Fitting a nanobody to ribosomal protein uS10

The surface this nanobody covers is formed by two helices and an adjoining loop of small ribosomal subunit protein uS10, from Wolbachia pipientis subsp. Culex pipiens.

Target sequence: MKQDIYIRIKAFDCSLLEKCIREFIDQLKQFNADLSGPIALPRKDSKFTVNRSPHVDKKSREQFEMRISKRLIIVHNPTSTMMKMLADLSFSAGVEVDLKVKEVNI

Starting nanobody: QWQLVESGGGLVQAGGSLRLSCTASGFTVSSYVMGWYRQTAGNEREWVAFITSRGTEIYADSVKGRFTISRDNAKNTVYLQMNSLKPEDTAVYYCAAQRGFFSSEKHWGQGTPVTVSS

Backbone model:
Amino acid sequence: MKQDIYIRIKAFDCSLLEKCIREFIDQLKQFNADLSGPIALPRKDSKFTVNRSPHVDKKSREQFEMRISKRLIIVHNPTSTMMKMLADLSFSAGVEVDLKVKEVNI
Amino acid sequence: QWQLVESGGGLVQAGGSLRLSCTASGFTVSSYVMGWYRQTAGNEREWVAFITSRGTEIYADSVKGRFTISRDNAKNTVYLQMNSLKPEDTAVYYCAAQRGFFSSEKHWGQGTPVTVSS
């Protein structure tokens, strides 16, 4: 049974995200990882409303928008050594990472 | 100012042993992923072994069972014990410090040459 590691990387700062992804991919290649991506994922746009008045008047509300850029990298059938390295994965402040193991059933 | 100083390299016959040392100043080795790399003529620098801040040891397949990485926190020093040396192990050996395995920023030592004669 083969396994892939899905690595989702998120940041508000797109320029920071792209730099981190490029550096991460370069390092993965130095460790001979078999990888796919980076794949751009749908950007998460969060909107919220702040009332400036003590009464509820929709005309007095302000709306703010936050945008989160996301990328996906897949490491195919990693070695036990690669798994140990990925378990210690972290990025700089402002970049968030999430890893999921998925079985490949063909 | 960060400094890494390698020592212990030299000429040794095949089957022999050497211990490389890497003494750090300006930072604490136990707070970083410490590693050994080597470079042969005409090739890119390749990783050999790592020791994490938690003490996990990771070895390249070509050196498993022959090389041992260790750390002495009191001396702020990382070691590479190289046993059963082969002519293929001939290289300049570099100590490196990095925050994680995939960090682009690495702090390198000057390198210590190792020659293994047949």

On the target, one helical stretch runs from Glu23 to Phe31, the other from Ser80 to Asp88, and the loop continues to Ser92. Numbering is sequential along each chain and follows no antibody scheme. All structures and shifts in binding here are computed from modelled interfaces, not measured.

Each step alters the template, meaning the best design so far. Every change is to the nanobody, whose binding loops are called CDRs.

1. After the F102L change, does predicted binding go down? Yes, it goes down. Leucine keeps this CDR3 position hydrophobic but gives up the flat aromatic ring. Neither the starting design nor the variant can be placed reliably on the target, so no particular contact explains the loss.

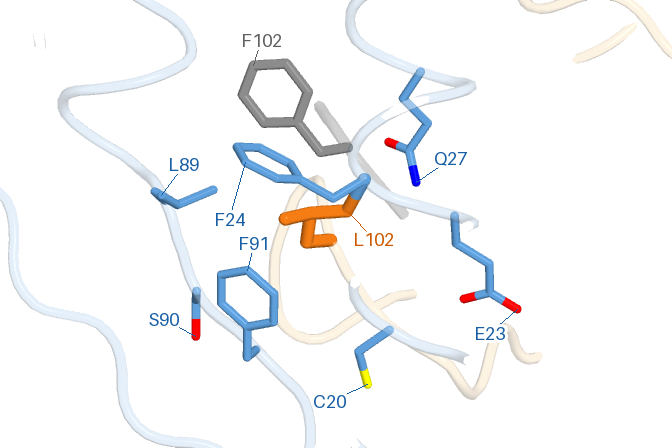
F102L is shown near target Phe24, Gln27 and Leu89, with the old side chain gray, the new one orange and target residues blue. Each close-up shows one of several predicted models, with close polar atoms joined by dashes; the text counts only contacts that most of the models share.

2. Is S104R likely to harm binding? No, it is predicted to be neutral. A small hydroxyl side chain in CDR3 becomes long and positively charged. The binding geometry is uncertain with either residue, and the template keeps Ser104.

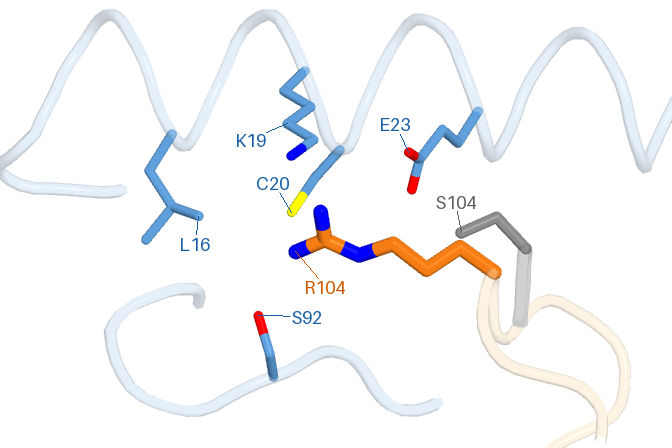
S104R is shown with target Lys19, Glu23 and Ser92.

3. Would you expect F102S to help the nanobody engage the target? No, it is expected to hinder engagement. Serine removes both the ring and the hydrophobic character of Phe102. There are still no dependable contacts to inspect, but together with step 1 this suggests that the large aromatic side chain matters.

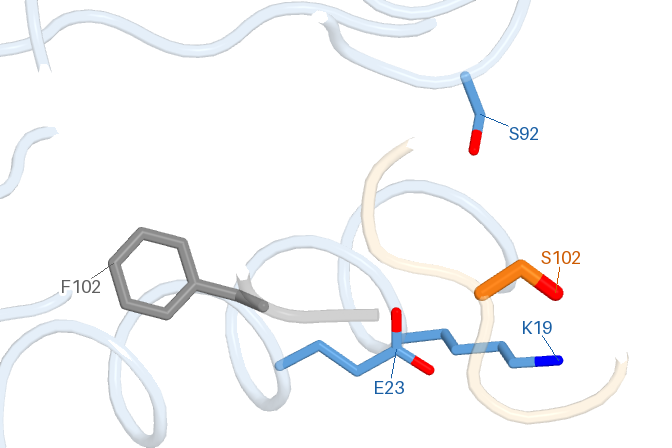
F102S is shown near target Lys19, Glu23 and Ser92, with the template laid onto the variant's pose.

4. Should S53K + F101Y be considered a downgrade from the template? Yes, a predicted downgrade. CDR2 gains a positive charge and a CDR3 ring gains a hydroxyl. With the nanobody's placement unresolved, contacts cannot say which is responsible, and neither is kept.

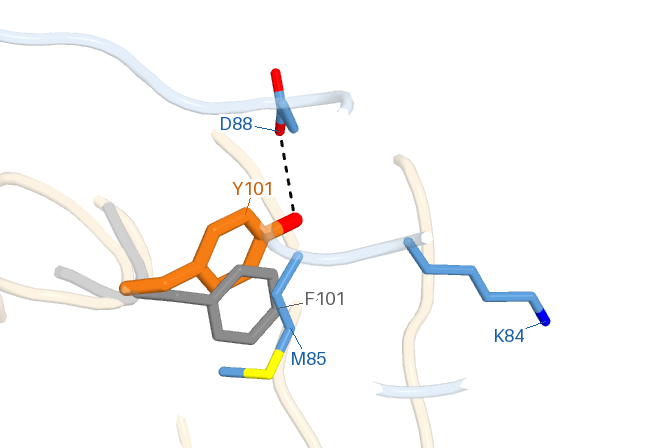
F101Y is shown with target Lys84, Met85 and Asp88.

5. Is T52S better, worse or the same as the template for binding? Far better, in the prediction. The nanobody now takes a well-defined position, in which Ser52 of CDR2 hydrogen-bonds to target Asp88. Serine is threonine without the methyl group, so a plausible reading is that the methyl crowds this spot or turns the hydroxyl away from the carboxylate. T52S enters the template.

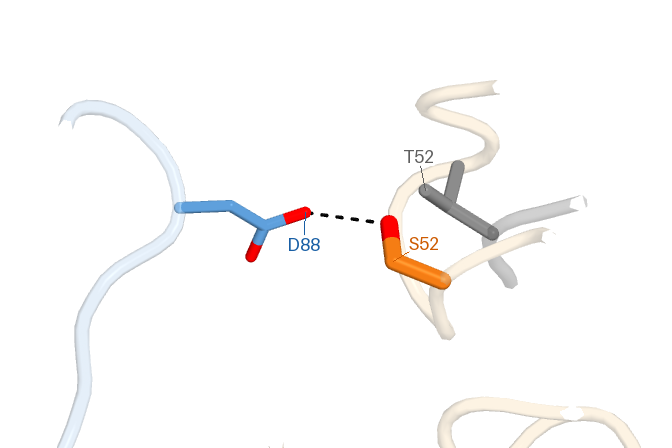
T52S is shown beside target Asp88.

6. Does predicted binding fall after K106H? Yes, it falls. Lys106 in CDR3 hydrogen-bonds to target Gln27, whereas histidine finds no lasting partner, probably because it lacks lysine's flexible reach. The nanobody's Phe50 also loses its packing against target Phe31. Lys106 stays.

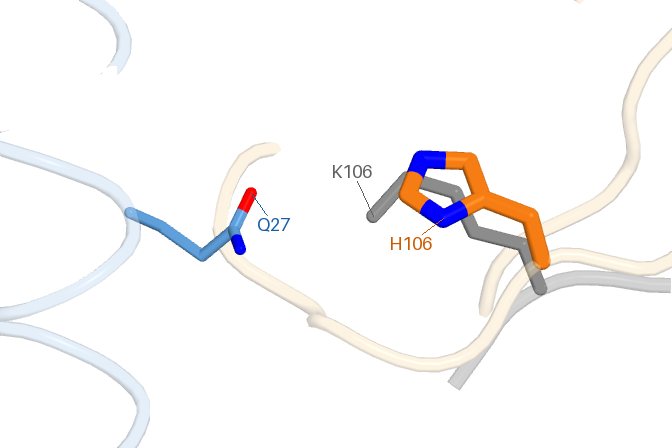
K106H is shown beside target Gln27.

7. Is E57Y + S104N likely to be harmful? Yes, the model expects weaker binding. Position 57 in CDR2 only grazes target Lys84 with either side chain. Asn104 still rests against target Glu23, but trades serine's hydrogen bond to that residue for one to Gln27. Framework Lys64 also loses its hydrogen bond to target Thr81. The new bond may be poor compensation for those lost, though the two changes are not tested separately.

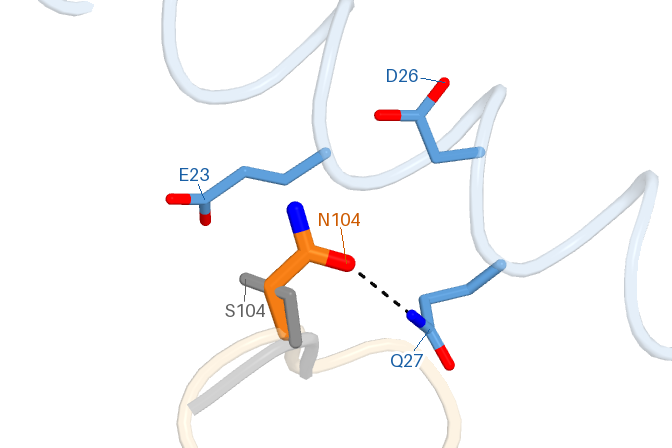
S104N is shown with target Glu23, Asp26 and Gln27.

8. Would you expect F50R + F102V to help engagement? No, it is predicted to hinder it severely. In the template, Phe50 of CDR2 lies against target Phe31. Phe102 nestles among target Phe24, Gln27, Leu28 and Phe31 on one side and Met82, Met85, Leu86 and Leu89 on the other. The variant has no reliable fit. Valine is probably too small for that largely hydrophobic pocket, and arginine brings charge to a nonpolar contact, so either could be responsible.

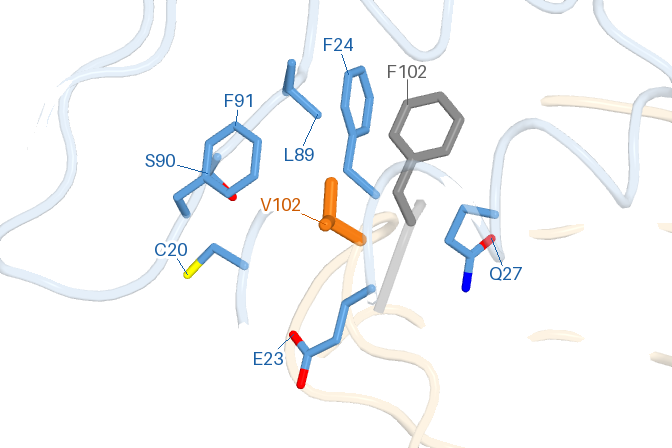
F102V is shown with target Phe24, Gln27, Leu89 and Phe91.

9. Should R54Y + F101V count as a downgrade? Yes, a large one by prediction. Arg54 in CDR2 forms a salt bridge with target Asp88, while Phe101 lies across target Met85 and Asp88. Tyrosine cannot supply the positive charge, and valine covers less surface than phenylalanine. The variant no longer settles convincingly on the target, perhaps because two partners of Asp88 are altered together.

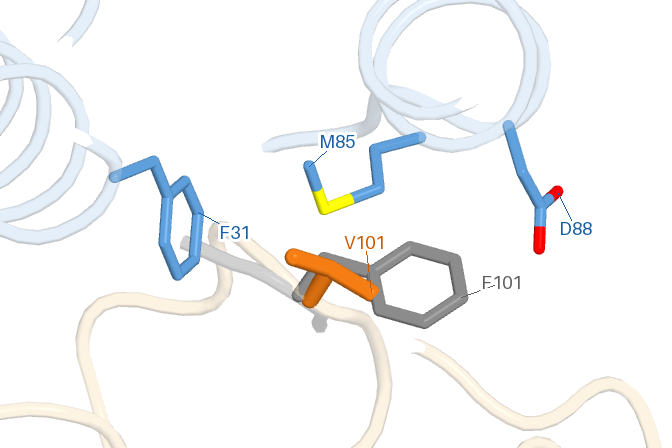
F101V is shown with target Phe31, Met85 and Asp88.

10. Is T56E + Y59H better, worse or the same for binding? Worse, as modelled. Thr56 in CDR2 leans on target Lys84 and hydrogen-bonds to Asp88, but Glu56 merely brushes Lys84. His59, also in CDR2, loses tyrosine's faint contact with target Thr81. Elsewhere, the nanobody's Ser52 and Lys106 lose their hydrogen bonds, and Phe102 its contact with target Met82. Repulsion between the new glutamate and Asp88 is a reasonable suspect, although Y59H may contribute.

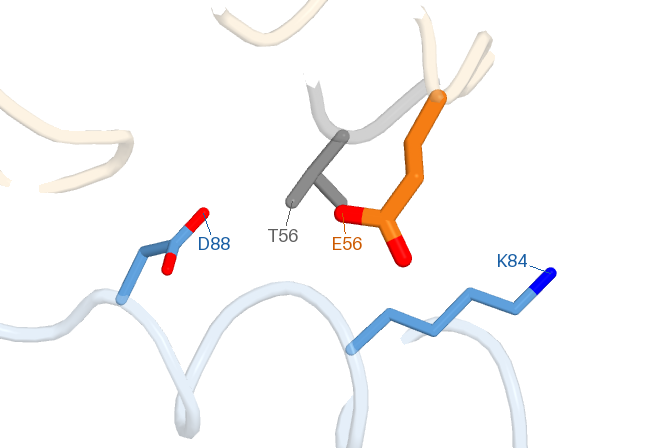
T56E is shown with target Lys84 and Asp88.

11. With F101Y alone, does predicted binding drop? Yes, it drops. Tyrosine keeps the ring's contacts with target Met85 and Asp88, and the nanobody's Phe50 even gains one with Met85. However, Thr56 loses its hydrogen bond to target Asp88. The added hydroxyl may disturb the polar arrangement around that carboxylate, so Phe101 stays.

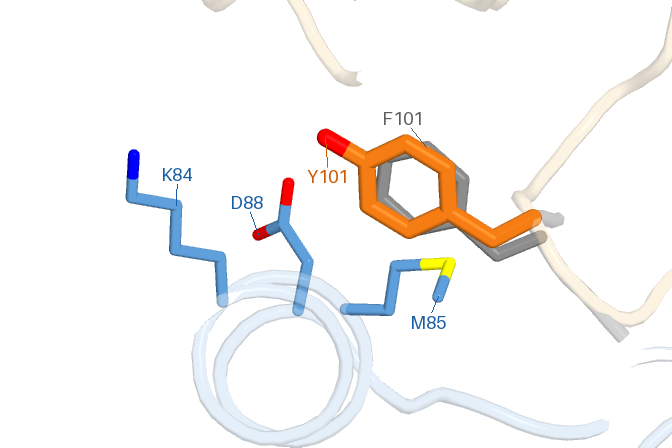
F101Y is shown alongside target Lys84, Met85 and Asp88.

12. Is I58V + S103K likely to harm binding? No, it is predicted to be beneficial. Valine in CDR2 sits against target Thr81, Lys84 and Met85, just as isoleucine does. In CDR3, Ser103 skims only target Gln27, while the longer lysine also makes light contact with Glu23, Phe91 and Ser92. An easier fit at 58 or attraction between Lys103 and Glu23 could explain the gain, but neither is isolated. Both changes join the template.

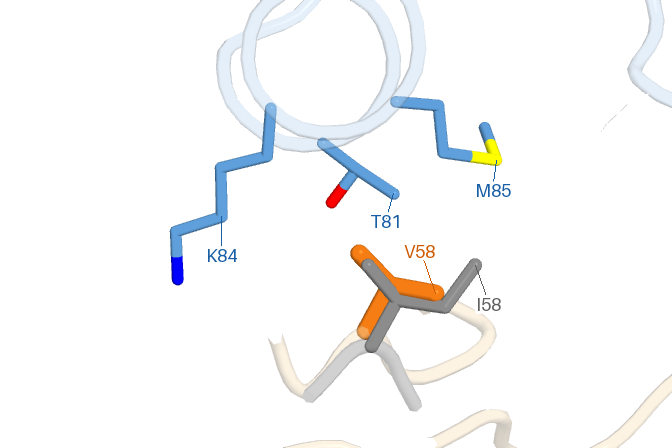
I58V is shown with target Thr81, Lys84 and Met85.

13. Would you expect F101E + S104N to help the nanobody engage? No, the prediction is that it greatly hinders engagement. In the template, Phe101 covers target Met85 and Asp88, and Ser104 holds target Glu23 through hydrogen bonding that also involves the backbone. The variant cannot be positioned with confidence. Glutamate probably both forfeits hydrophobic packing and repels Asp88, while asparagine may loosen the hold on Glu23, as in step 7.

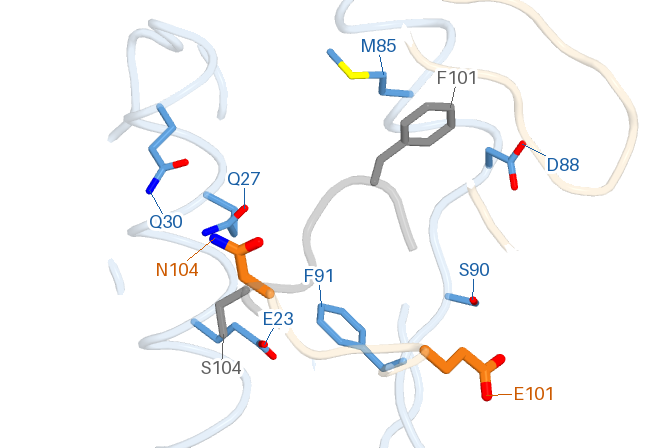
F101E + S104N is shown near target Glu23, Gln27, Met85 and Asp88, with the variant laid onto the template's pose.

14. Should F50Y + F102Y be regarded as a downgrade? Yes, a steep predicted downgrade. Both rings remain and each gains only a hydroxyl, yet no trustworthy binding geometry survives. Phe50 normally meets target Phe31, and Phe102 occupies the pocket between the helices. Burying a hydroxyl takes room and is costly without a hydrogen-bond partner, which could be the problem at either site.

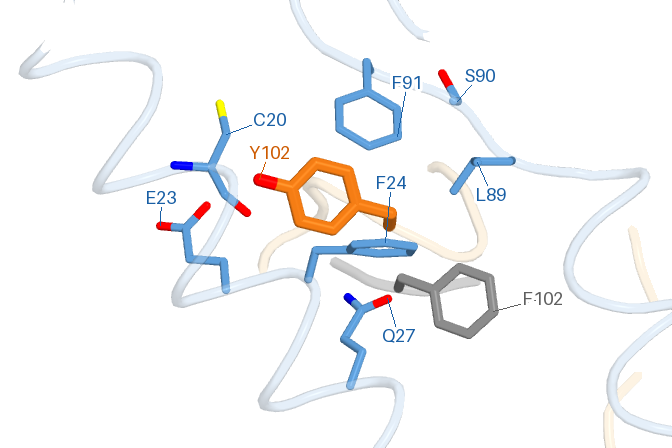
F102Y is shown with target Phe24, Gln27, Leu89 and Phe91.

15. Is F102L better, worse or the same on the present template? Far worse for predicted binding. Phe102 reaches both target helices and Leu89, whereas with leucine the nanobody's whole placement becomes uncertain. Because this change is made alone, the loss belongs to position 102. Hydrophobicity by itself seems insufficient, and the pocket appears to need the size and flat shape of a phenyl ring.

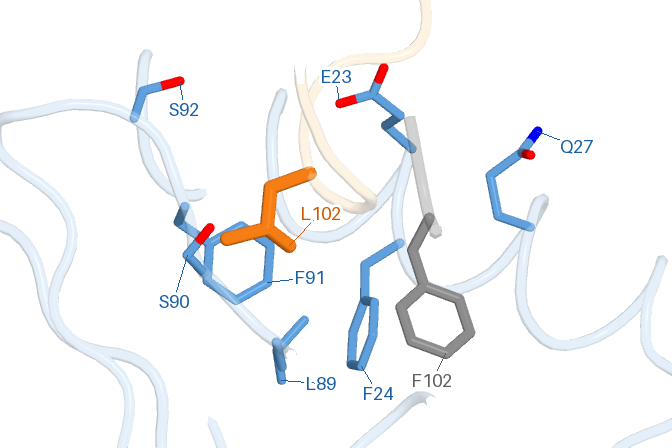
F102L is shown near target Phe24, Gln27 and Leu89, with the variant laid onto the template's pose.

16. Is E57I + E105Y likely to be harmful? No, it is expected to benefit binding. Position 57 in CDR2 still only grazes target Lys84, and position 105 in CDR3 stays in glancing contact with target Glu23. The nanobody's Thr56 gains packing against Lys84 relative to the template. These small differences do not fully explain the result, though removing a negative charge near Glu23 or steadying CDR2 might help. Both changes are kept.

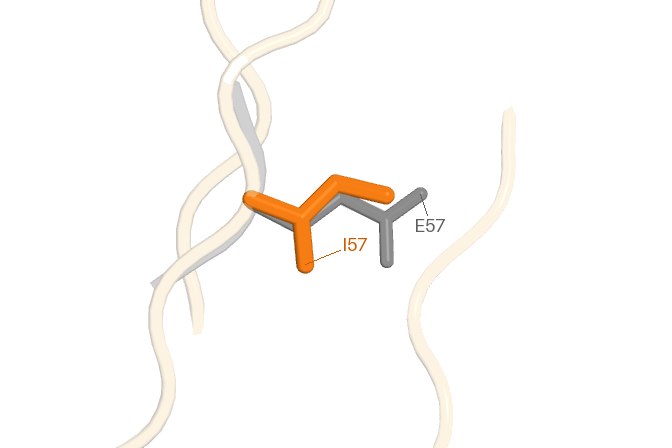
E57I is shown with no target residue close enough to be drawn.

The best design overall carries T52S + E57I + I58V + S103K + E105Y. It has a confidently modelled interface and is predicted to bind far better than the start.

Final nanobody: QWQLVESGGGLVQAGGSLRLSCTASGFTVSSYVMGWYRQTAGNEREWVAFISSRGTIVYADSVKGRFTISRDNAKNTVYLQMNSLKPEDTAVYYCAAQRGFFKSYKHWGQGTPVTVSS

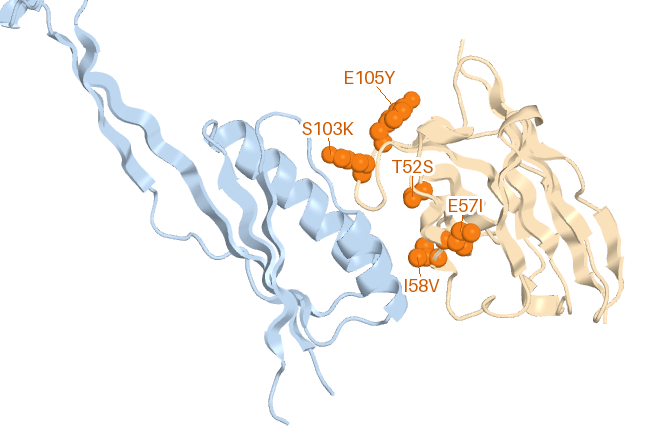
The whole final complex is shown with the target pale blue, the nanobody pale orange and the side chains that differ from the start as orange spheres.

For this target, the predictions favor a phenylalanine at nanobody position 102, seated in the hydrophobic pocket between the helices. Nonpolar side chains surround it: Phe50 and framework Trp47 on target Phe31, Phe101 on Met85, and Val58 against Thr81, Lys84 and Met85.

They also favor polar partners for the target's acidic residues. Target Asp88 takes the small hydroxyl side chains of Ser52 and Thr56 and the positive charge of Arg54, while target Glu23 takes Ser104. Framework Lys64 adds a hydrogen bond to target Thr81. The lightly touching positions 57, 103 and 105 have room for variation, and do well as isoleucine, lysine and tyrosine, although only paired changes support this.

The predictions argue most directly against leucine or serine at 102, threonine at 52, tyrosine at 101 and histidine at 106. Paired changes further suggest avoiding negative charge near target Asp88, asparagine at 104, and charged or hydroxyl-bearing replacements for the phenylalanines at the interface.